Optimizing a minibinder against an NTF2 family protein

The site to be covered on this bacterial nuclear transport factor 2 (NTF2) family protein poses a mixed chemical problem. Much of it is greasy: aromatic rings, leucines and a methionine that want nonpolar partners. Around them lie exposed polar groups and acidic side chains, which lose their contact with water when a binder covers them and need something in return. A good binder has to serve both without putting the wrong chemistry in the wrong place.

The binder is a 90-residue helical minibinder. Each design below made one substitution in the baseline, the best design so far. Structures and binding effects alike are a prediction model's reasonable guesses; nothing here was measured.

Target sequence: MSRPLSEILRLENRLMQADQNNDLRAIADLIAEDALISTPLGTTMRKSDVMDALLSAGESFFSRYERSELTLKEYASTIVVNCMIDLENASFSGLYRFTRVWTQIQGGWQVIAGNITARHEVVH
Starting binder sequence: MKTKKEEKRELIRKMYKQFGEPFREFLKLALELSEKGPIPVSDDSSAEELGELILDNDVTPSAEAAFSFVKKAGPAGLPSVAHLVEKLKQ

Computed backbone of the complex, before any changes:
Amino acid sequence: MSRPLSEILRLENRLMQADQNNDLRAIADLIAEDALISTPLGTTMRKSDVMDALLSAGESFFSRYERSELTLKEYASTIVVNCMIDLENASFSGLYRFTRVWTQIQGGWQVIAGNITARHEVVH
Amino acid sequence: MKTKKEEKRELIRKMYKQFGEPFREFLKLALELSEKGPIPVSDDSSAEELGELILDNDVTPSAEAAFSFVKKAGPAGLPSVAHLVEKLKQ
């Protein structure tokens, strides 16, 4: 595994922990100021929206948070990450597909874009 | 055997139990922003009462209402409210 790919795997693990623990510092360190994140609601979250949500949140609500199908693709100073997350909380259990775009800038790697899509099975 | 309406009611109850006041405010906002026109509600209506109005008026919460909820409930609320909105379309 290349050194950039190893570093992004480490940072992806840090983001997973931050998501589960409401770690504002990790988010502030790793998400670019102008990042754009598409949501399953058809909306865009900016870094400020993410930070506002974390400031409002209490404890983590996930009883299951399991990653699978992790793929990393390296392009010069950019790494695209795609994975599935199996999520469970008190009101929901289901699968989500995440894409994140990391770019290397002075001071390290930052997420500049993301997408979150629900994985649905059609039931007849 | 549960009907679709009963399944939706149960999900609304679970959401309120998990998220509390941010979820009750979400239900209020969804009724106020109803595409068929605002459905007036009392500030002290319970989540159960608001949920019944959602169901009786066949309201699908707008993206605006759902996004407002996520900002108050935290990122963990996003998959839950997205799931609820999808179920309410059924």
């Amino acid at each position: 595994m290349s050194r950039p790919l190893s570093e992004i795997l480490r940072l992806e693990n840090r983001l997973m922990q931050a998501d589960q623990n409401n770690d504002l510092r990790a988010i502030a360190d790793l998400i670019a100021e102008d990042a754009l994140i598409s949501t399953p609601l058809g909306t865009t979250m900016r870094k400020s929206d993410v930070m506002d949500a974390l400031l409002s949140a209490g404890e983590s609500f996930f009883s299951r948070y399991e990653r699978s199908e992790l793929t990393l693709k390296e392009y010069a100073s950019t790494i695209v990450v795609n994975c599935m997350i199996d999520l469970e909380n008190a009101s929901f259990s289901g699968l989500y597909r995440f894409t994140r775009v990391w770019t290397q800038i002075q001071g390290g790697w930052q997420v500049i874009a993301g997408n979150i899509t629900a994985r649905h099975e059609v039931v007849h | 055997m549960k009907t679709k309406k009963e399944e939706k009611r149960e999900l609304i109850r679970k959401m309120y139990k998990q998220f509390g006041e941010p979820f009750r405010e979400f239900l209020k906002l969804a009724l106020e922003l109803s595409e068929k026109g605002p459905i007036p509600v009392s500030d002290d209506s319970s989540a159960e009462e608001l949920g019944e109005l959602i169901l009786d008026n066949d309201v699908t919460p707008s993206a605006e209402a759902a996004f407002s909820f996520v900002k108050k409930a935290g990122p963990a609320g996003l998959p839950s409210v997205a799931h609820l909105v999808e179920k309410l379309k059924q």

1. The first design tested P79F. P79, in the binder's helix 5, packed on the target's L87, F92 and Y96, and its backbone hydrogen-bonded to Y96. When P79F was introduced, the complex with the target was predicted to be tighter, and it became the baseline. F79 kept the three packing contacts and added F62, F98 and I116, though the backbone hydrogen bond was no longer seen. The likely reason is that a large aromatic ring covers more of this greasy patch than a compact proline.

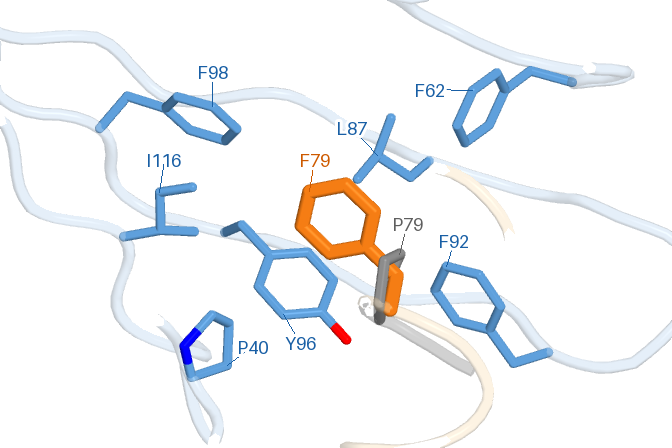
Close-up of P79F, with the old side chain in gray, the new one in orange and the target's P40, F62, L87, F92, Y96, F98 and I116 in blue. Throughout, dashed lines are the polar contacts of just the one model drawn; some don't hold up in repeat predictions, and the text doesn't count them.

2. The next design tested P75N, also in helix 5. P75 packed on the target's L54. Here was the call for P75N: predicted binding was down, so the baseline stayed as it was. N75 gave up the contact with L54 and formed a hydrogen bond to the target's D19. Presumably one polar contact did not repay the loss of nonpolar packing.

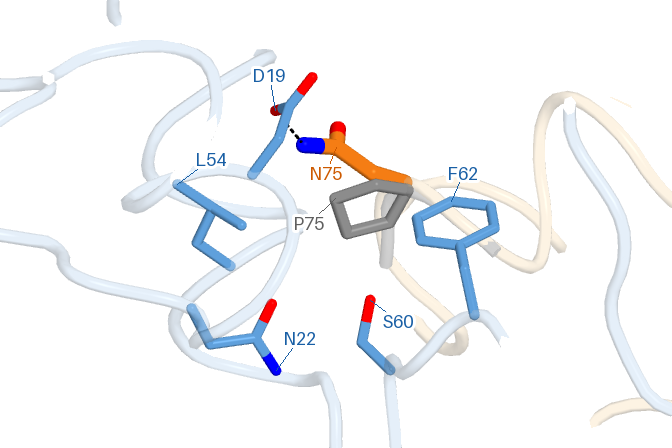
Close-up of P75N, with the target's D19, N22, L54, S60 and F62.

3. K71R came next, in helix 4. K71 made a hydrogen bond to the target's S56 through its backbone, which does not depend on the side chain. The model said K71R left the interface with the target intact, with predicted binding about the same, and the baseline was kept. R71 held the backbone bond and added a salt bridge with the target's D49. Both side chains are positively charged, which may be why the exchange mattered so little.

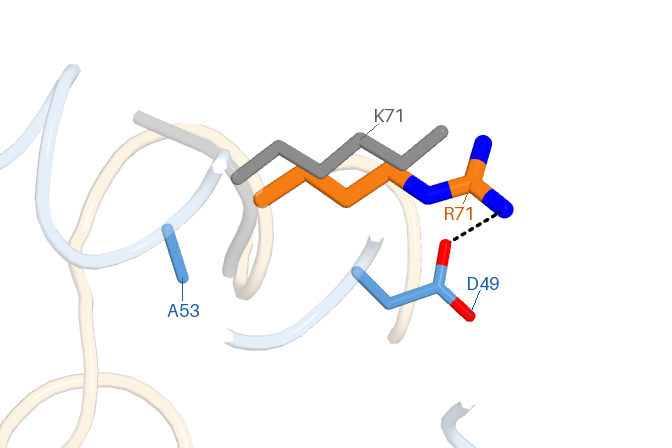
Close-up of K71R, with the target's D49 and A53.

4. This design tested Q18V in helix 1. The side chain of Q18 hydrogen-bonded to S91 of the target, both to its backbone and to its side chain, and packed on N89 and A90. When Q18V was introduced, the complex with the target was predicted to be weaker, and the baseline did not change. V18 touched only A90, and the modelled pose shifted. Valine's side chain cannot hydrogen-bond, so it probably left this polar stretch unsatisfied.

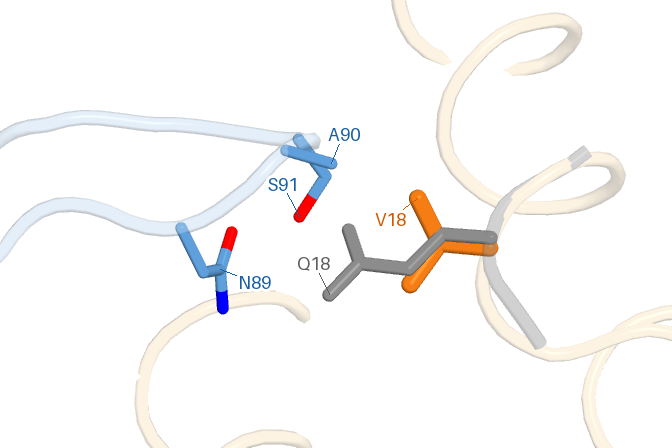
Close-up of Q18V, with the target's N89, A90 and S91.

5. F79Y revisited helix 5. F79 packed on the target's F62, L87, F92, Y96, F98 and I116. The call for F79Y: predicted binding was flat, and the baseline was retained. Y79 kept all of that packing except I116, hydrogen-bonded to D19, and regained the backbone hydrogen bond to Y96; nearby, the binder's S80 now packed on F92. Tyrosine keeps the aromatic ring, which seems to be what counts most here, and the added polar contact brought no predicted gain.

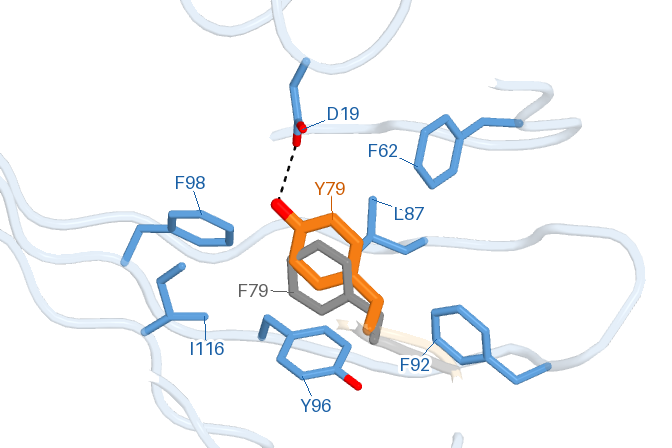
Close-up of F79Y, with the target's D19, F62, L87, F92, Y96, F98 and I116.

6. L11M lay in helix 1, where L11 packed on the target's S91. The model said L11M left the interface with the target intact, with no real change in predicted binding, and the baseline stood. M11 had only a slight contact with S91, while elsewhere F79 gained a backbone hydrogen bond to Y96 and S80 packed on F92. Leucine and methionine are both nonpolar and similar in size, so a small effect is plausible.

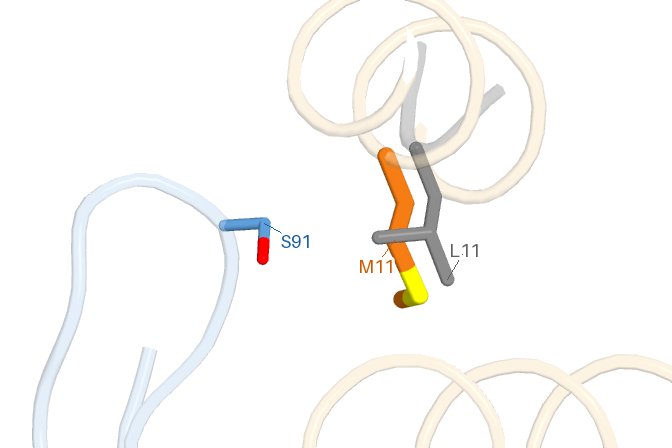
Close-up of L11M, with the target's S91.

7. S45M changed a loop residue of the binder that had no steady contact with the target. When S45M was introduced, the complex with the target was predicted to be no different, and the baseline remained. M45 of the binder, not to be confused with the target's own M45, found no steady contact either. A side chain that far from the interface has little direct means of affecting it.

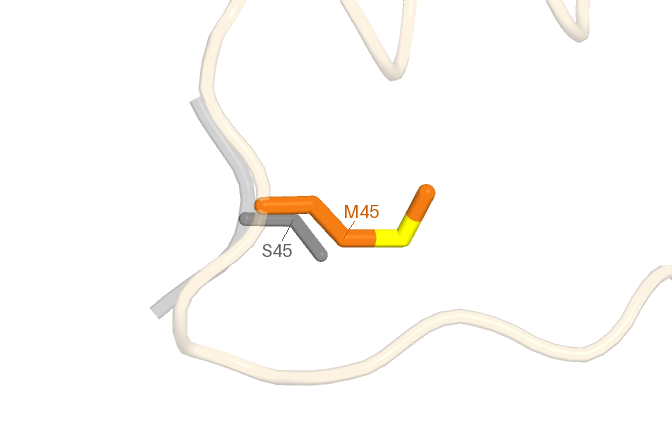
Close-up of S45M, where no target residue is near enough to be drawn.

8. V70Y was placed in helix 4. V70 made only marginal contact with the target's L41 and A53. Here was the call for V70Y: predicted binding was up by a large margin, and this design became the baseline. Y70 packed on the target's M45 and A53. Around it, F67 gained L41, K71 packed on D49, and P75 packed on D19. The larger aromatic side chain probably filled space that valine could not reach, though the neighbors' new contacts may share the credit.

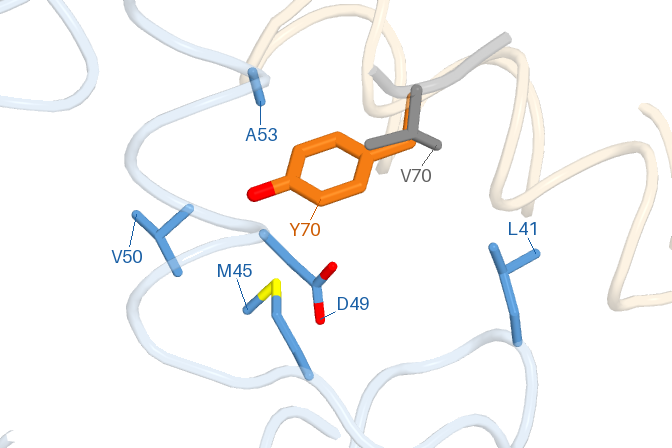
Close-up of V70Y, with the target's L41, M45, D49, V50 and A53.

9. K72R followed, also in helix 4. K72 only grazed the target's S56 and A57. The model said K72R left the interface with the target intact, predicted binding being about equal, and the baseline was unchanged. R72 grazed the same two residues, while Q18 lost its packing on N89. The positive charge was conserved at a position with little contact to lose, which fits a neutral result.

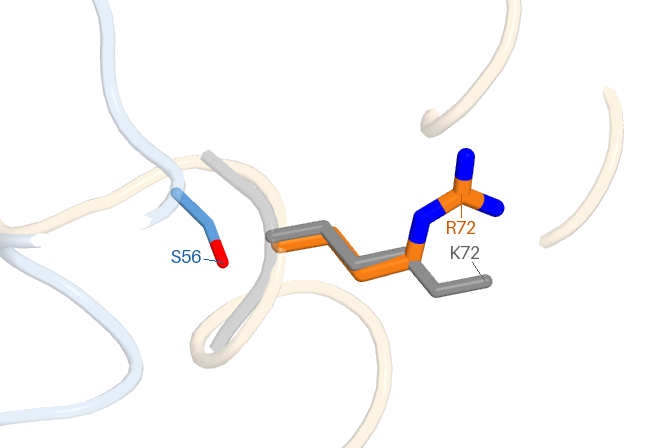
Close-up of K72R, with the target's S56.

10. P75N was tried again, now on the newer baseline, where P75 packed on D19, L54 and F62 of the target. When P75N was introduced, the complex with the target was again predicted to be weaker, and the baseline held. N75 kept only D19, through a hydrogen bond, and lost L54 and F62. As before, a polar side chain seems a poor trade for nonpolar contact.

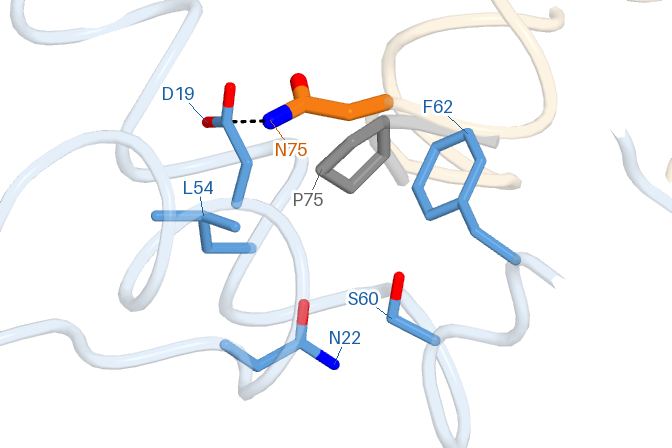
Close-up of P75N on the newer baseline, with the target's D19, N22, L54, S60 and F62.

11. L78S changed a helix 5 leucine that packed on the target's P40 and L41. The call for L78S: predicted binding was down sharply, and the baseline was kept. The model could not place this variant with confidence, so its contacts cannot be read. Serine is small and polar, and most likely could not replace leucine's nonpolar contact.

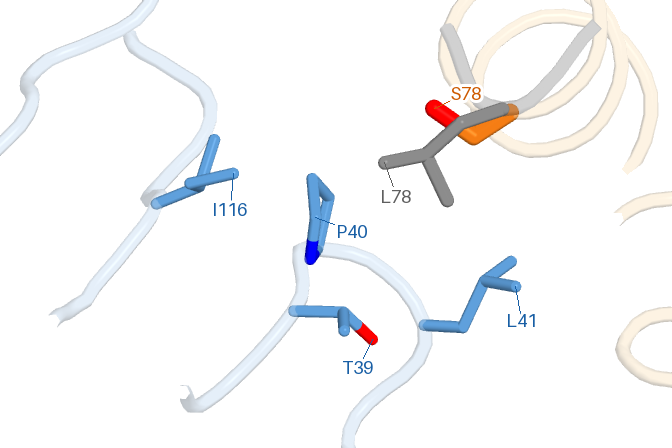
Close-up of L78S, laid onto the earlier design's pose, with the target's T39, P40, L41 and I116.

12. F79E returned to helix 5. F79 packed on the target's F62, L87, F92, Y96 and F98, with a backbone hydrogen bond to Y96. The model said F79E greatly weakened the interface with the target, and the baseline stayed in place. Again the prediction gave no trustworthy position for the variant. A negative charge is a poor match for such a nonpolar, aromatic patch, which is the probable cause.

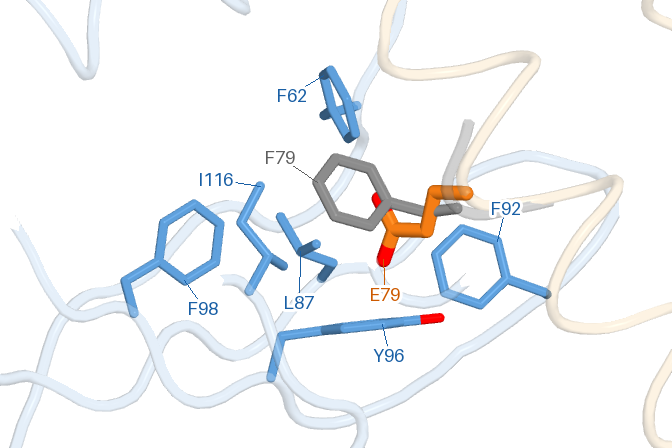
Close-up of F79E, laid onto the earlier design's pose, with the target's F62, L87, F92, Y96, F98 and I116.

13. F19Y was made in helix 1, where F19 only brushed N89 and S91 of the target. When F19Y was introduced, the complex with the target was predicted to be tighter, and this design became the baseline. Y19 hydrogen-bonded to N89, and F79 regained I116. Some packing was lost: K14 on S91, and Q18 on N89 and A90. The new hydrogen bond, which phenylalanine's side chain cannot make, probably outweighed those losses.

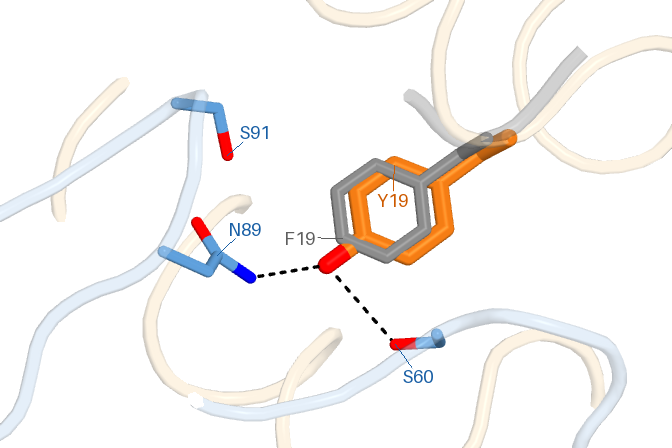
Close-up of F19Y, with the target's S60, N89 and S91.

14. Y70E tested an acid in helix 4, in place of the tyrosine that packed on the target's M45 and A53. Here was the call for Y70E: predicted binding was down by a wide margin, and the baseline was not replaced. E70 packed on L41 and hydrogen-bonded to T43. M15 gained S91, but F67 lost L41 and M45, and L78 lost L41. A charged side chain is likely costly to bury beside nonpolar groups, even with a hydrogen bond.

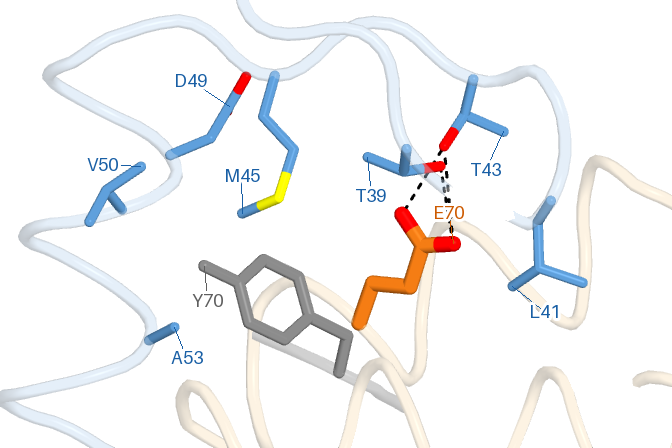
Close-up of Y70E, with the target's T39, L41, T43, M45, D49, V50 and A53.

15. L78F put a larger nonpolar side chain in helix 5, where L78 packed on the target's T39, P40 and L41. The model said L78F severely weakened the interface with the target, and the baseline was kept. F78 touched the same three residues and V85 gained L41, but F67 lost L41 and T43, and V81 lost L41. The bulkier ring may have displaced its neighbors.

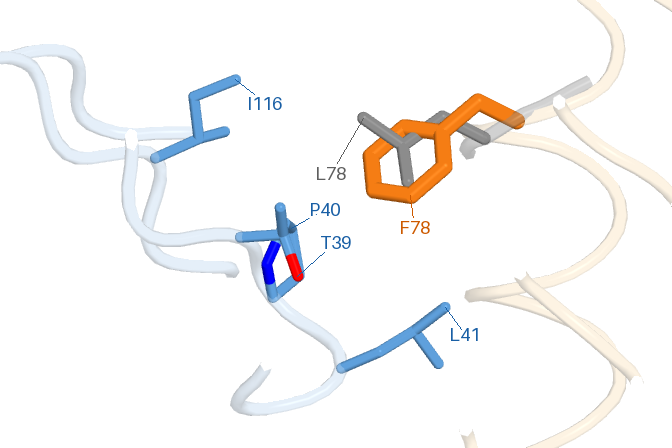
Close-up of L78F, with the target's T39, P40, L41 and I116.

16. G74A changed a loop glycine that made slight contact with the target's A53 and A57. When G74A was introduced, the complex with the target was predicted to be much weaker, and the baseline survived. A74 packed on S60, and S80 gained F92. Nothing in these contacts explains so large a drop.

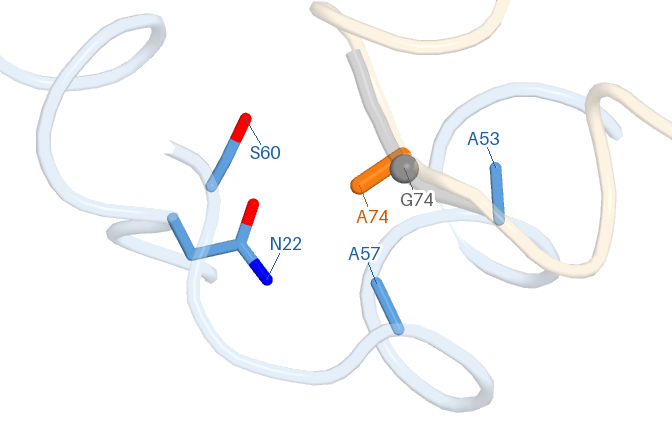
Close-up of G74A, with the target's N22, A53, A57 and S60.

17. Y19I replaced the helix 1 tyrosine that hydrogen-bonded to the target's N89. The call for Y19I: predicted binding was far down, and the baseline stayed. I19 had no steady contact with the target. F67 also lost L41, K71 lost its packing on D49, and S80 lost its hydrogen bond to S91. Isoleucine has neither an aromatic ring nor a polar group to offer N89, a likely part of the cause.

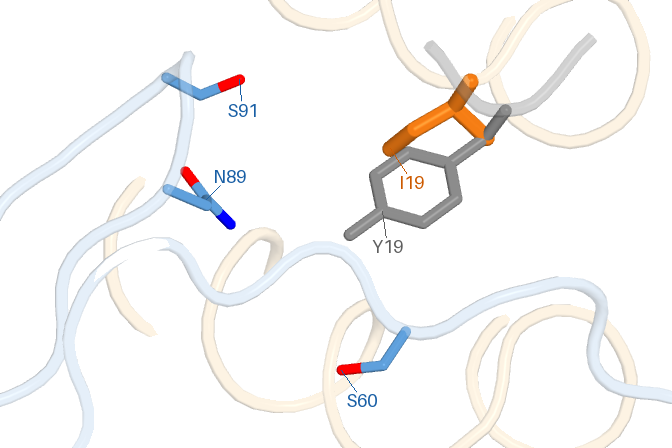
Close-up of Y19I, with the target's S60, N89 and S91.

The best design overall was therefore design 13, which carried P79F+V70Y+F19Y and was predicted to bind far better than the start.

Final binder sequence: MKTKKEEKRELIRKMYKQYGEPFREFLKLALELSEKGPIPVSDDSSAEELGELILDNDVTPSAEAAFSFYKKAGPAGLFSVAHLVEKLKQ

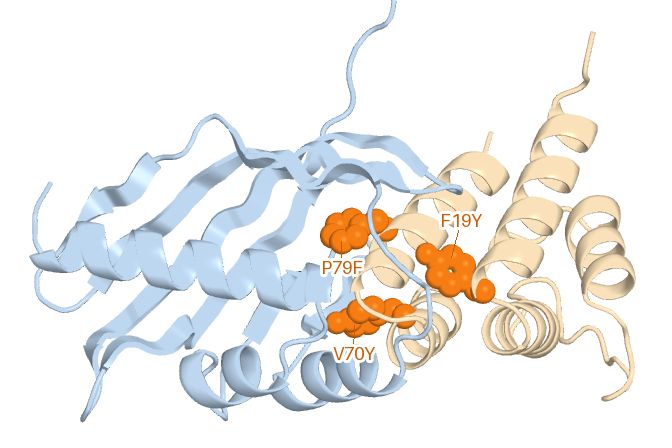
The whole final complex, with the target in pale blue, the binder in pale orange and the side chains that differ from the start as orange spheres.

What this target wants from a binder

The predictions favor an aromatic side chain at position 79, facing the target's F62, L87, F92, Y96 and F98. Phenylalanine and tyrosine came out about equal there, proline was weaker and glutamate far worse. Position 70 favors tyrosine against M45 and A53; valine fell well short, and glutamate fared badly despite its hydrogen bond.

Position 78 favors leucine itself beside T39, P40 and L41, since both a small polar residue and a larger aromatic one were heavily penalized. Position 75 favors proline over asparagine on both baselines tried.

The polar edge needs partners that can hydrogen-bond: glutamine at 18 for S91, and tyrosine at 19 for N89. Phenylalanine at 19 was weaker and isoleucine much weaker. Glycine at 74 is best left alone, although the reason is unclear.

Positions 11, 45, 71 and 72 tolerated the single, mostly conservative changes tried, which says little about bolder ones. Above all, the predictions advise against placing acids on the nonpolar surface, and against trading nonpolar packing for a lone hydrogen bond.